The target is a HicA-family addiction module toxin from Campylobacterota, possibly a single domain of it.

Target sequence: MVSKSNLTEKELISYVNSIGYKFERLNKGNHRVYKQENKKILIIPVDKKKLVKLGLLYSILKNINVSKIEFINYIN

Starting antibody Fv, numbered sequentially along each chain: VH: QVQLQHSGGGLEQPGGSLRISCAASGFTFSDFQTSWVRQAPGKGLQWVSTIKIIRNRKHYADSVRGRFTVSRDTSKNMVYLQMNSLRVEDTALYYCVKWDYRFDFWGQGTLVTVSS VL: DIQMTQSPATLSVSPGETVTLSCRASQSVYHLLAWYRHKAGQAPMILVSGASTRHSGAPARFSGSGYGTEFTLTITSLQSEDFAVYYCLQYFPGRYTFGQGTKVEVK

In silico complex, binder last:
């Protein structure tokens, strides 16, 4: 099982790209804005350590309607 | 336009080695997991191996573990399957598959024949 | 490895009929199950993933259902291109297994 402390920003970005999100811009709060046609925008804040915290991960997965099991299957 | 171009197939003897390749255009392999799937003559589809995006993890079917190695060359946008210690039962059409849960994309396949 | 068993092995039907294909897993694969149609001379085509999510390129006549160990694919109003071999694929936990296939042939 992969620890959440091991997930990098680069890995999360690669995943959201793989499901059709494209980088649009960096907003005022230093947040990455991603878009996909006919979907709500996706926000990925920039992290100083380039890691993804558990709370952010779960928030993003909920936003894009991806189950934890689907995501775990993707990374394993 | 997405394209997958196979190369490296051919005839080999049992115990021999062969490397097959898959080149991508229209997308970058480092953004997608990639699998090898094969079909022996008169048989069904069989998954062979997968290389993941995250942590570059690699998985193998039991029938090829220890003999086959999947790898990725991001600078050339290529995925490879190194096949060592070939057996007659490895004879098959080998497909390279770009694989995610939104869409998959299959190459046309390359034939590997293993016979004396 | 997880064993995937498809039934029936062969199905003889006429165009326009509705058919249901079955796939059983030896242990739970949750919803991580896909269906493929494979016509001779062509690459396999994904129809369904996540047990029930129809792929955007797949015709609307295809629908999937199931969870855990028991899954079905239903094809309503069979078309000429649907006479082919159908495979289920489990893709959990990162090691994959195809079923042995169901051949759908014209009666």
């Amino acid at each position: 099982m992969v620890s959440k402390s091991n997930l990098t920003e680069k890995e999360l970005i690669s995943y959201v790209n793989s499901i059709g999100y494209k980088f649009e811009r960096l907003n005022k709060g230093n947040h990455r804005v991603y878009k996909q046609e006919n979907k709500k925008i996706l926000i990925i804040p920039v992290d100083k350590k380039k890691l993804v915290k558990l709370g952010l991960l779960y928030s993003i997965l909920k936003n894009i309607n991806v189950s934890k099991i689907e995501f775990i299957n993707y990374i394993n | 336009q997405v394209q997958l171009q196979h190369s490296g197939g051919g005839l080999e003897q049992p115990g021999g080695s062969l490397r097959i390749s898959c080149a991508a255009s229209g997308f970058t392999f480092s953004d997608f997991q990639t699998s090898w799937v094969r079909q022996a003559p008169g048989k069904g589809l069989q998954w062979v191996s997968t290389i993941k995006i995250i942590r570059n993890r690699k998985h193998y079917a039991d029938s090829v573990r220890g003999r086959f190695t999947v790898s990725r060359d991001t600078s050339k946008n290529m995925v490879y399957l190194q096949m060592n210690s070939l057996r007659v039962e490895d004879t098959a059409l080998y497909y390279c598959v770009k694989w995610d849960y939104r869409f998959d994309f299959w190459g046309q396949g390359t034939l590997v024949t293993v016979s004396s | 490895d997880i064993q995937m068993t498809q039934s029936p092995a062969t199905l003889s039907v006429s165009p326009g009929e509705t058919v249901t294909l079955s796939c059983r897993a030896s242990q739970s694969v949750y919803h991580l199950l896909a269906w493929y149609r494979h016509k001779a001379g062509q690459a396999p085509m994904i129809l369904v993933s996540g047990a029930s999510t129809r792929h955007s390129g797949a015709p609307a006549r295809f629908s999937g259902s199931g969870y855990g160990t028991e899954f079905t694919l239903t094809i309503t109003s069979l078309q000429s291109e649907d006479f082919a071999v159908y495979y289920c694929l489990q893709y959990f936990p990162g090691r994959y297994t195809f079923g042995q296939g169901t051949k759908v042939e014209v009666k």

Nothing here was measured; all structures and effects on binding are computed predictions.

## Variant 1

Modeling suggested that, upon heavy-chain I54F+D100V and light-chain Y30S, the binder gained a great deal of affinity. In CDR-H2, heavy-chain I54 had lain against target E11, Y74 and I75; the larger phenylalanine kept E11 but traded the other two for K10 and S14. Heavy-chain position 100 still only grazed target S18, now without a charge to desolvate, while light-chain S30 gave up most of the tyrosine's contact with target I69. No single mutation could be credited, and all three entered the baseline.

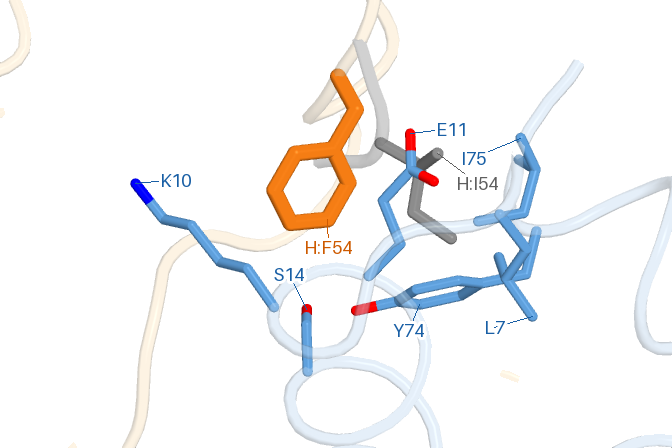
Heavy-chain I54F near target K10, E11, S14, Y74 and I75, with the old side chain gray, the new one orange and target residues blue. Dashes in these pictures mark polar contacts in a single prediction; the text counts only contacts that most of the models share.

## Variant 2

Assuming the binder acquired light-chain S30Y+H31S+Y96W, the complex was predicted to be less stable. Light-chain H31 had packed against and hydrogen-bonded to target E70, and light-chain Y96 had bonded to target N73. None of the three new residues held a steady contact, so the light chain probably lost grip on this helix with nothing in return.

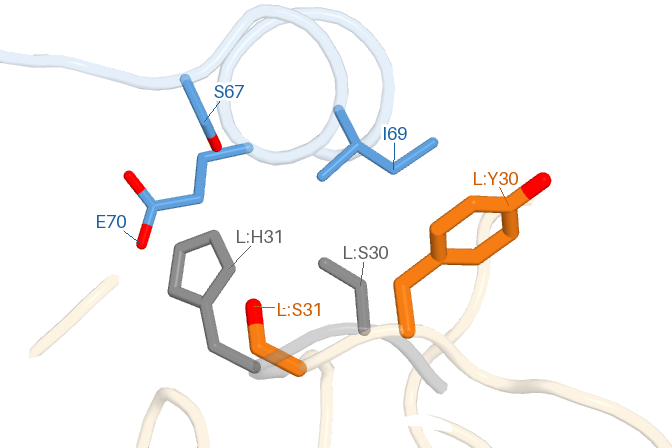
Light-chain H31S and S30Y beside target S67, I69 and E70.

## Variant 3

With heavy-chain I53V+R57F and light-chain F92L, predicted binding weakened sharply. Heavy-chain V53 still met target Y74, but F57 could only rest against target N76, where arginine had also made a hydrogen bond. In CDR-L3, the smaller light-chain L92 just brushed target I69, on which phenylalanine had packed. Either loss may have mattered.

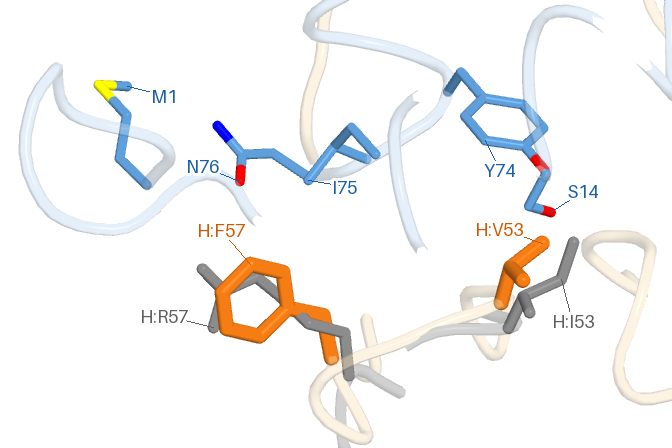
Heavy-chain R57F and I53V with target Y74, I75 and N76.

## Variant 4

Heavy-chain S30E+F54H, compared with the baseline, produced much looser modeled binding. Heavy-chain H54 kept target E11 and S14 and added a hydrogen bond to the serine, but lost K10, which heavy-chain E30 scarcely reached. A smaller, more polar ring may have buried this surface less well, though the glutamate could share the blame.

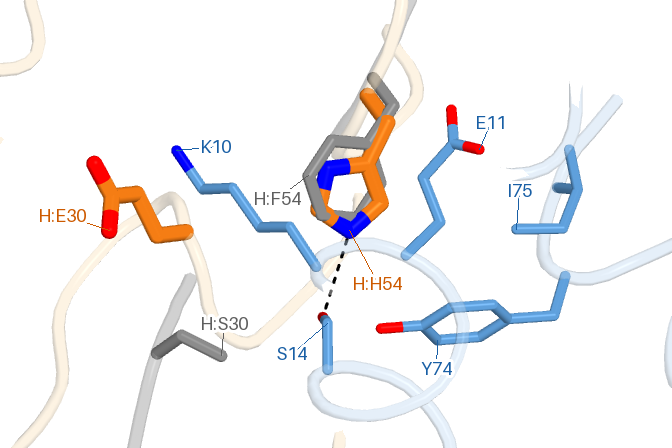
Heavy-chain F54H and S30E near target K10, E11 and S14.

## Variant 5

Modeling suggested that, upon heavy-chain I53P and light-chain Y96W, the binder gained affinity. Heavy-chain P53 packed on target Y74 as isoleucine had, and heavy-chain D31 picked up hydrogen bonds to target S14 and, through its own backbone, Y74. Proline may have stiffened CDR-H2 in a shape that seated the neighboring loop better. The light-chain bonds from Y96 to target N73 and from H31 to target E70 both disappeared, so neither looked essential. This became the baseline.

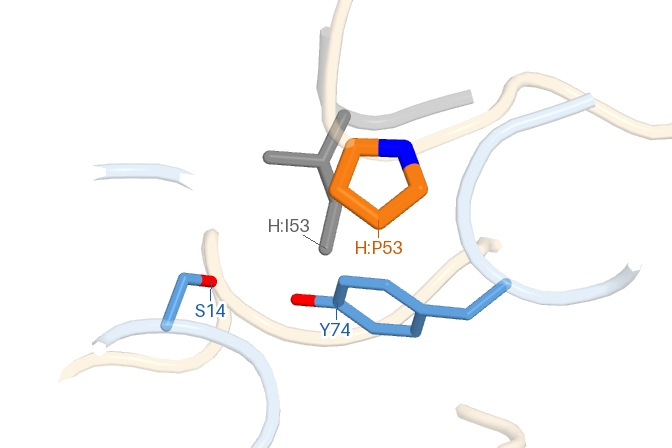
Heavy-chain I53P next to target S14 and Y74.

## Variant 6

Assuming the binder acquired heavy-chain V100F+Y101F+F103L and light-chain H31S, the complex was expected to be less stable. The pose shifted, with the two new CDR-H3 phenylalanines reaching hydrophobic target residues including L7, L57, L61 and F71. Meanwhile heavy-chain D31 and F32 let go of target S14 and S18, and light-chain S31 lost the histidine's bond to target S67. The extra hydrophobic packing apparently did not repay the displacement.

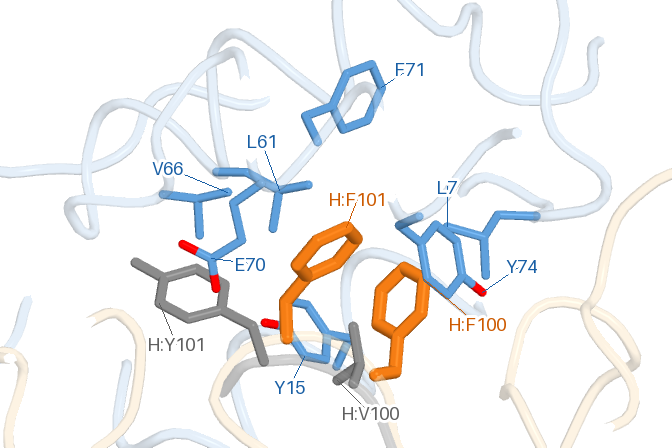
Heavy-chain Y101F and V100F among target L7, Y15, L61, F71 and Y74, with the old binder laid onto the new pose.

## Variant 7

With heavy-chain Q33N+F103L and light-chain H31S, computed binding weakened greatly. Heavy-chain N33 reached target Y74, but L103 lost the phenylalanine's packing on target I19, and light-chain S31 again gave up S67. Heavy-chain D31, F32 and P53 also lost packing on target S14, S18 and Y74, respectively, suggesting a general loosening.

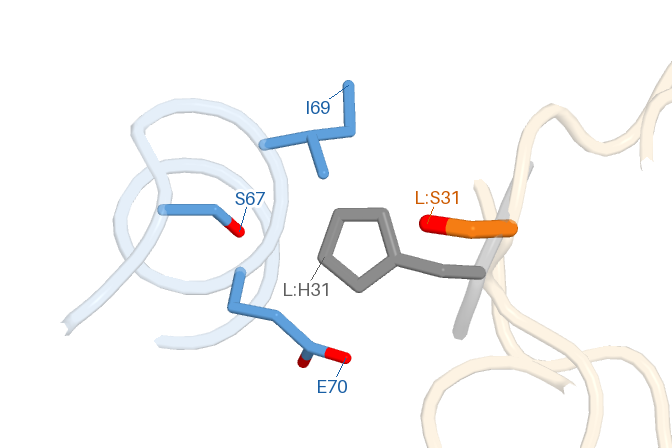
Light-chain H31S near target S67, I69 and E70.

## Variant 8

Heavy-chain F27P+W99L+Y101F, set against the baseline, gave far looser predicted binding. Without its hydroxyl, heavy-chain residue 101 moved from target E70 to I19, and light-chain Y91 lost E70 too. Heavy-chain F27 and W99 had made little or no target contact, so any cost of replacing them probably came through the shape of their loops.

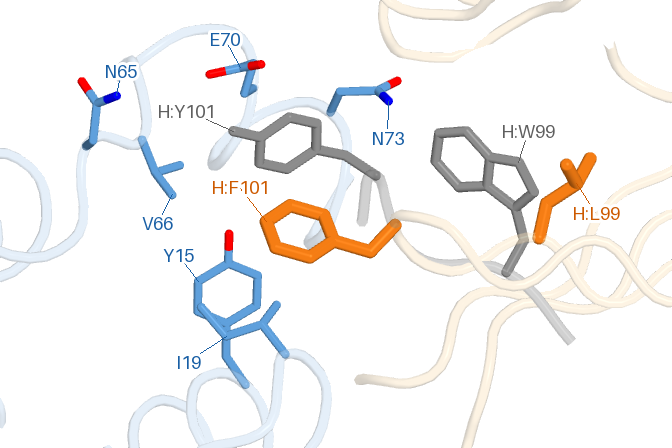
Heavy-chain Y101F and W99L with target I19, E70 and N73.

## Variant 9

Modeling suggested that, upon heavy-chain Q33N+R102Y, the binder roughly retained its affinity. The shorter heavy-chain N33 hydrogen-bonded to the backbone of target Y74, where glutamine had made no steady contact. Replacing heavy-chain R102 removed a positive charge near target K39, but also its packing on I19, and heavy-chain F54 slid from target K10 and S14 toward L7. Gains and losses seemed to cancel, and the baseline stayed.

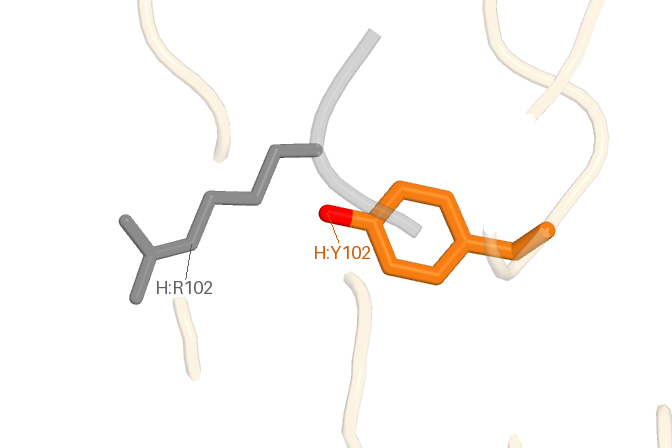
Heavy-chain R102Y, with the old binder laid onto the new pose and no target residue close enough to draw.

## Variant 10

Assuming the binder acquired heavy-chain K52G and light-chain H31N, the complex was predicted to be much less stable. Heavy-chain K52 had bonded to the backbone of target N73 and packed on N76; glycine did neither. A lysine suits the exposed carbonyls at a helix's C-terminal end, so its removal was the likelier cause, although light-chain N31 also lost the bond to target S67.

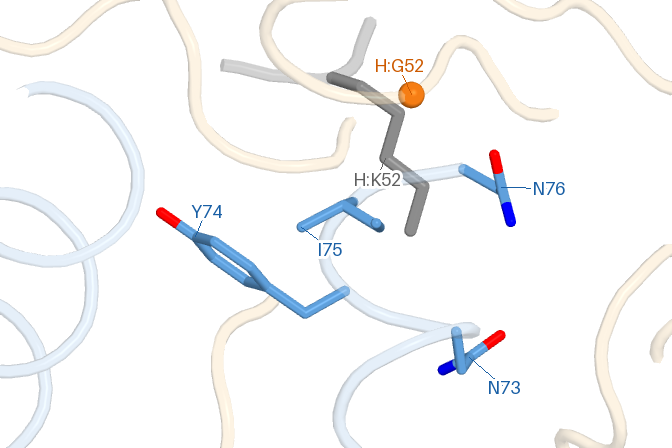
Heavy-chain K52G beside target N73, Y74, I75 and N76.

## Variant 11

With heavy-chain P53I+Y101G+F103Y and light-chain G94D, modeled binding fell steeply. Heavy-chain G101 surrendered the packing on target E70, Y103 lost I19, and light-chain D94 only skimmed target N73 and N76. Heavy-chain I53 still touched target Y74, but the D31 contacts that had arrived with proline vanished, consistent with proline helping to position them.

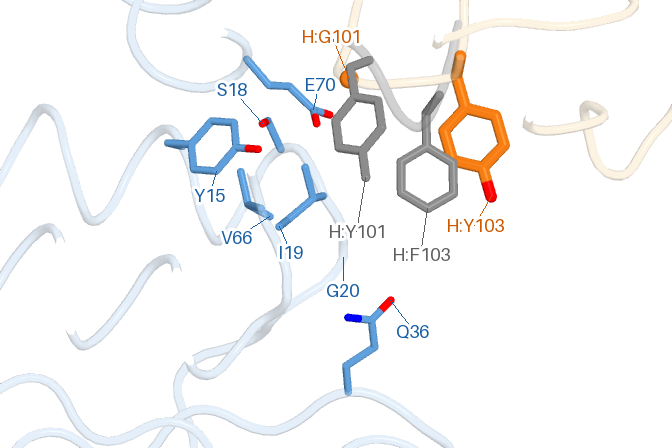
Heavy-chain Y101G and F103Y near target S18, I19 and E70.

## Variant 12

Heavy-chain P53E+R102I and light-chain S30A, compared with the baseline, produced far looser predicted binding. The binder could not be placed reliably, leaving no new contacts to interpret. One possible cause was putting a charge where heavy-chain P53 had lain against the ring of target Y74.

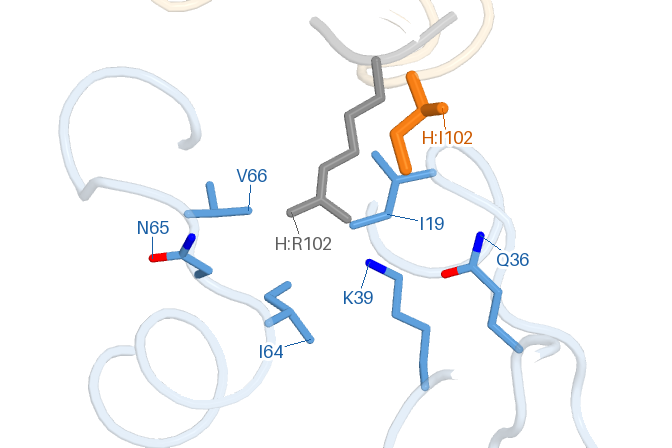
Heavy-chain R102I near target I19 and K39, with the variant laid onto the earlier design's pose.

## Variant 13

Modeling suggested that, upon heavy-chain K52L+F103Y and light-chain S30I, the binder lost much of its affinity. It adopted a different pose, with heavy-chain L52 on target Y74, light-chain I30 on target N65 and heavy-chain Y103 out of contact. Like glycine, leucine could not supply the lysine's bond to the target N73 backbone, which may have anchored the earlier pose.

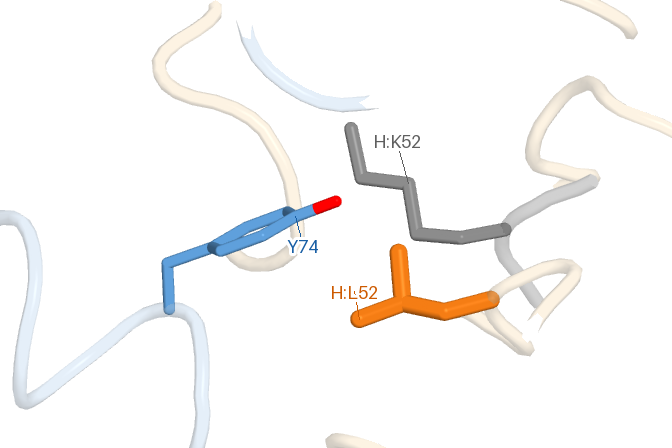
Heavy-chain K52L and target Y74, with the old binder laid onto the new pose.

## Variant 14

Assuming the binder acquired heavy-chain Q33N+F54W+K58I+R102Y, the complex was predicted to be more stable. Heavy-chain W54 left target K10 and S14, kept E11 and Y74, and spread its broad ring over hydrophobic L7, F71 and I75. Heavy-chain N33 and K52 bonded to the target Y74 backbone, and heavy-chain D31 gained target N17.

Since heavy-chain Q33N+R102Y had been neutral in variant 9, the gain depended on adding F54W+K58I. Position 58 had no steady target contact before or after, making tryptophan the likelier source. All four mutations were carried forward.

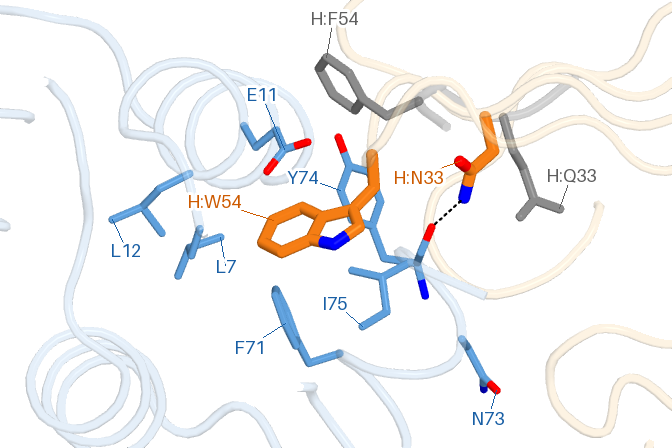
Heavy-chain F54W and Q33N with target L7, E11, F71, Y74 and I75.

## Variant 15

With heavy-chain S30A+D31Y+R57P+W99I, predicted binding weakened drastically, and no dependable pose emerged. In the baseline, heavy-chain D31 had hydrogen-bonded to target S14 and N17, and heavy-chain R57 to target N76 and the I75 backbone. Replacing both polar anchors was a plausible cause, but the four mutations could not be separated.

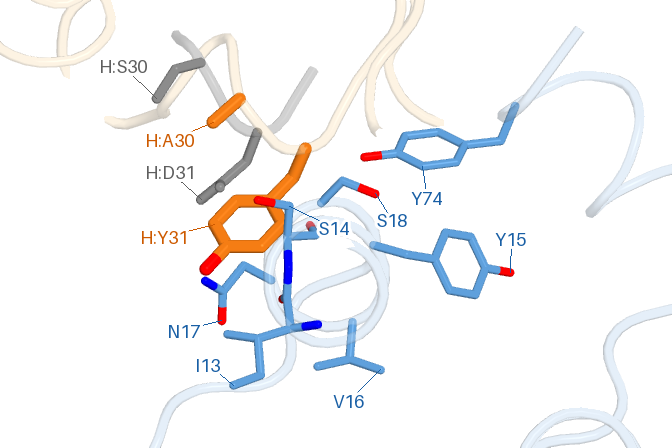
Heavy-chain D31Y and S30A near target S14, N17 and Y74, with the variant laid onto the earlier design's pose.

## Variant 16

Heavy-chain D31Q+W54Y+R55H, relative to the baseline, gave much looser computed binding, again with an uncertain pose. Besides changing heavy-chain D31, it shrank the W54 ring and removed R55, which had formed a salt bridge with target E11 and bonded to the N6 backbone. The shorter, mostly neutral histidine would be unlikely to do both.

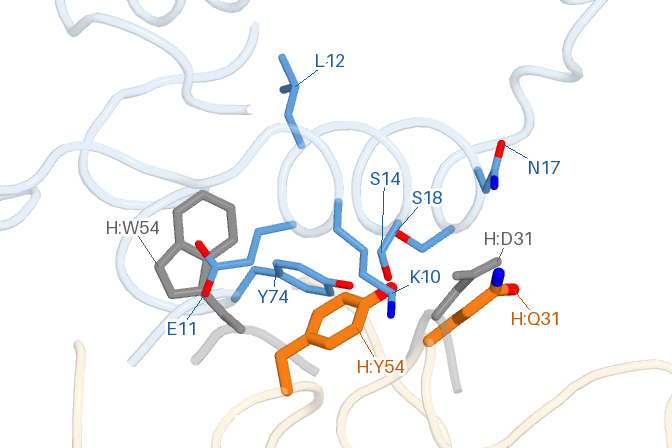
Heavy-chain W54Y and D31Q near target E11, S14, N17 and Y74.

## What the predictions favor

Variant 14 was the best overall, with a confidently modeled interface and far stronger predicted binding than the start. It carried heavy-chain Q33N+I53P+I54W+K58I+D100V+R102Y and light-chain Y30S+Y96W.

Final sequence: VH: QVQLQHSGGGLEQPGGSLRISCAASGFTFSDFNTSWVRQAPGKGLQWVSTIKPWRNRIHYADSVRGRFTVSRDTSKNMVYLQMNSLRVEDTALYYCVKWVYYFDFWGQGTLVTVSS VL: DIQMTQSPATLSVSPGETVTLSCRASQSVSHLLAWYRHKAGQAPMILVSGASTRHSGAPARFSGSGYGTEFTLTITSLQSEDFAVYYCLQYFPGRWTFGQGTKVEVK

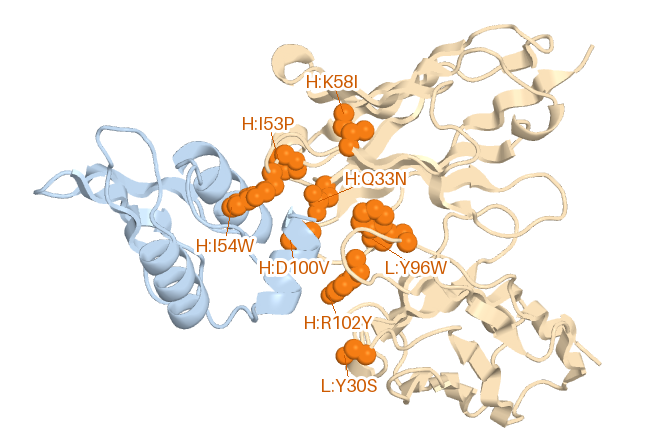
The final complex, with the target pale blue, the binder pale orange and side chains that differ from the start as orange spheres.

Although no mutation was tested alone, the predictions favored nonpolar packing around target Y74. That meant tryptophan at heavy-chain 54, also covering target L7, F71 and I75, with proline at 53, valine at 100 and tyrosine at 101. Light-chain L32, Y91 and P93 together covered target I69, I72 and N73.

Around this core, the models preferred polar partners: heavy-chain N33, K52, R57 and H59 for the backbone of the target's last four residues, heavy-chain R55 for target E11, and heavy-chain D31 for target S14 and N17.

The changes to avoid, each seen only in combinations that weakened predicted binding, were replacing heavy-chain D31, K52, R55, R57 or Y101, putting a charge at heavy-chain 53 or a smaller polar ring at 54, and adding CDR-H3 bulk that displaces the pose.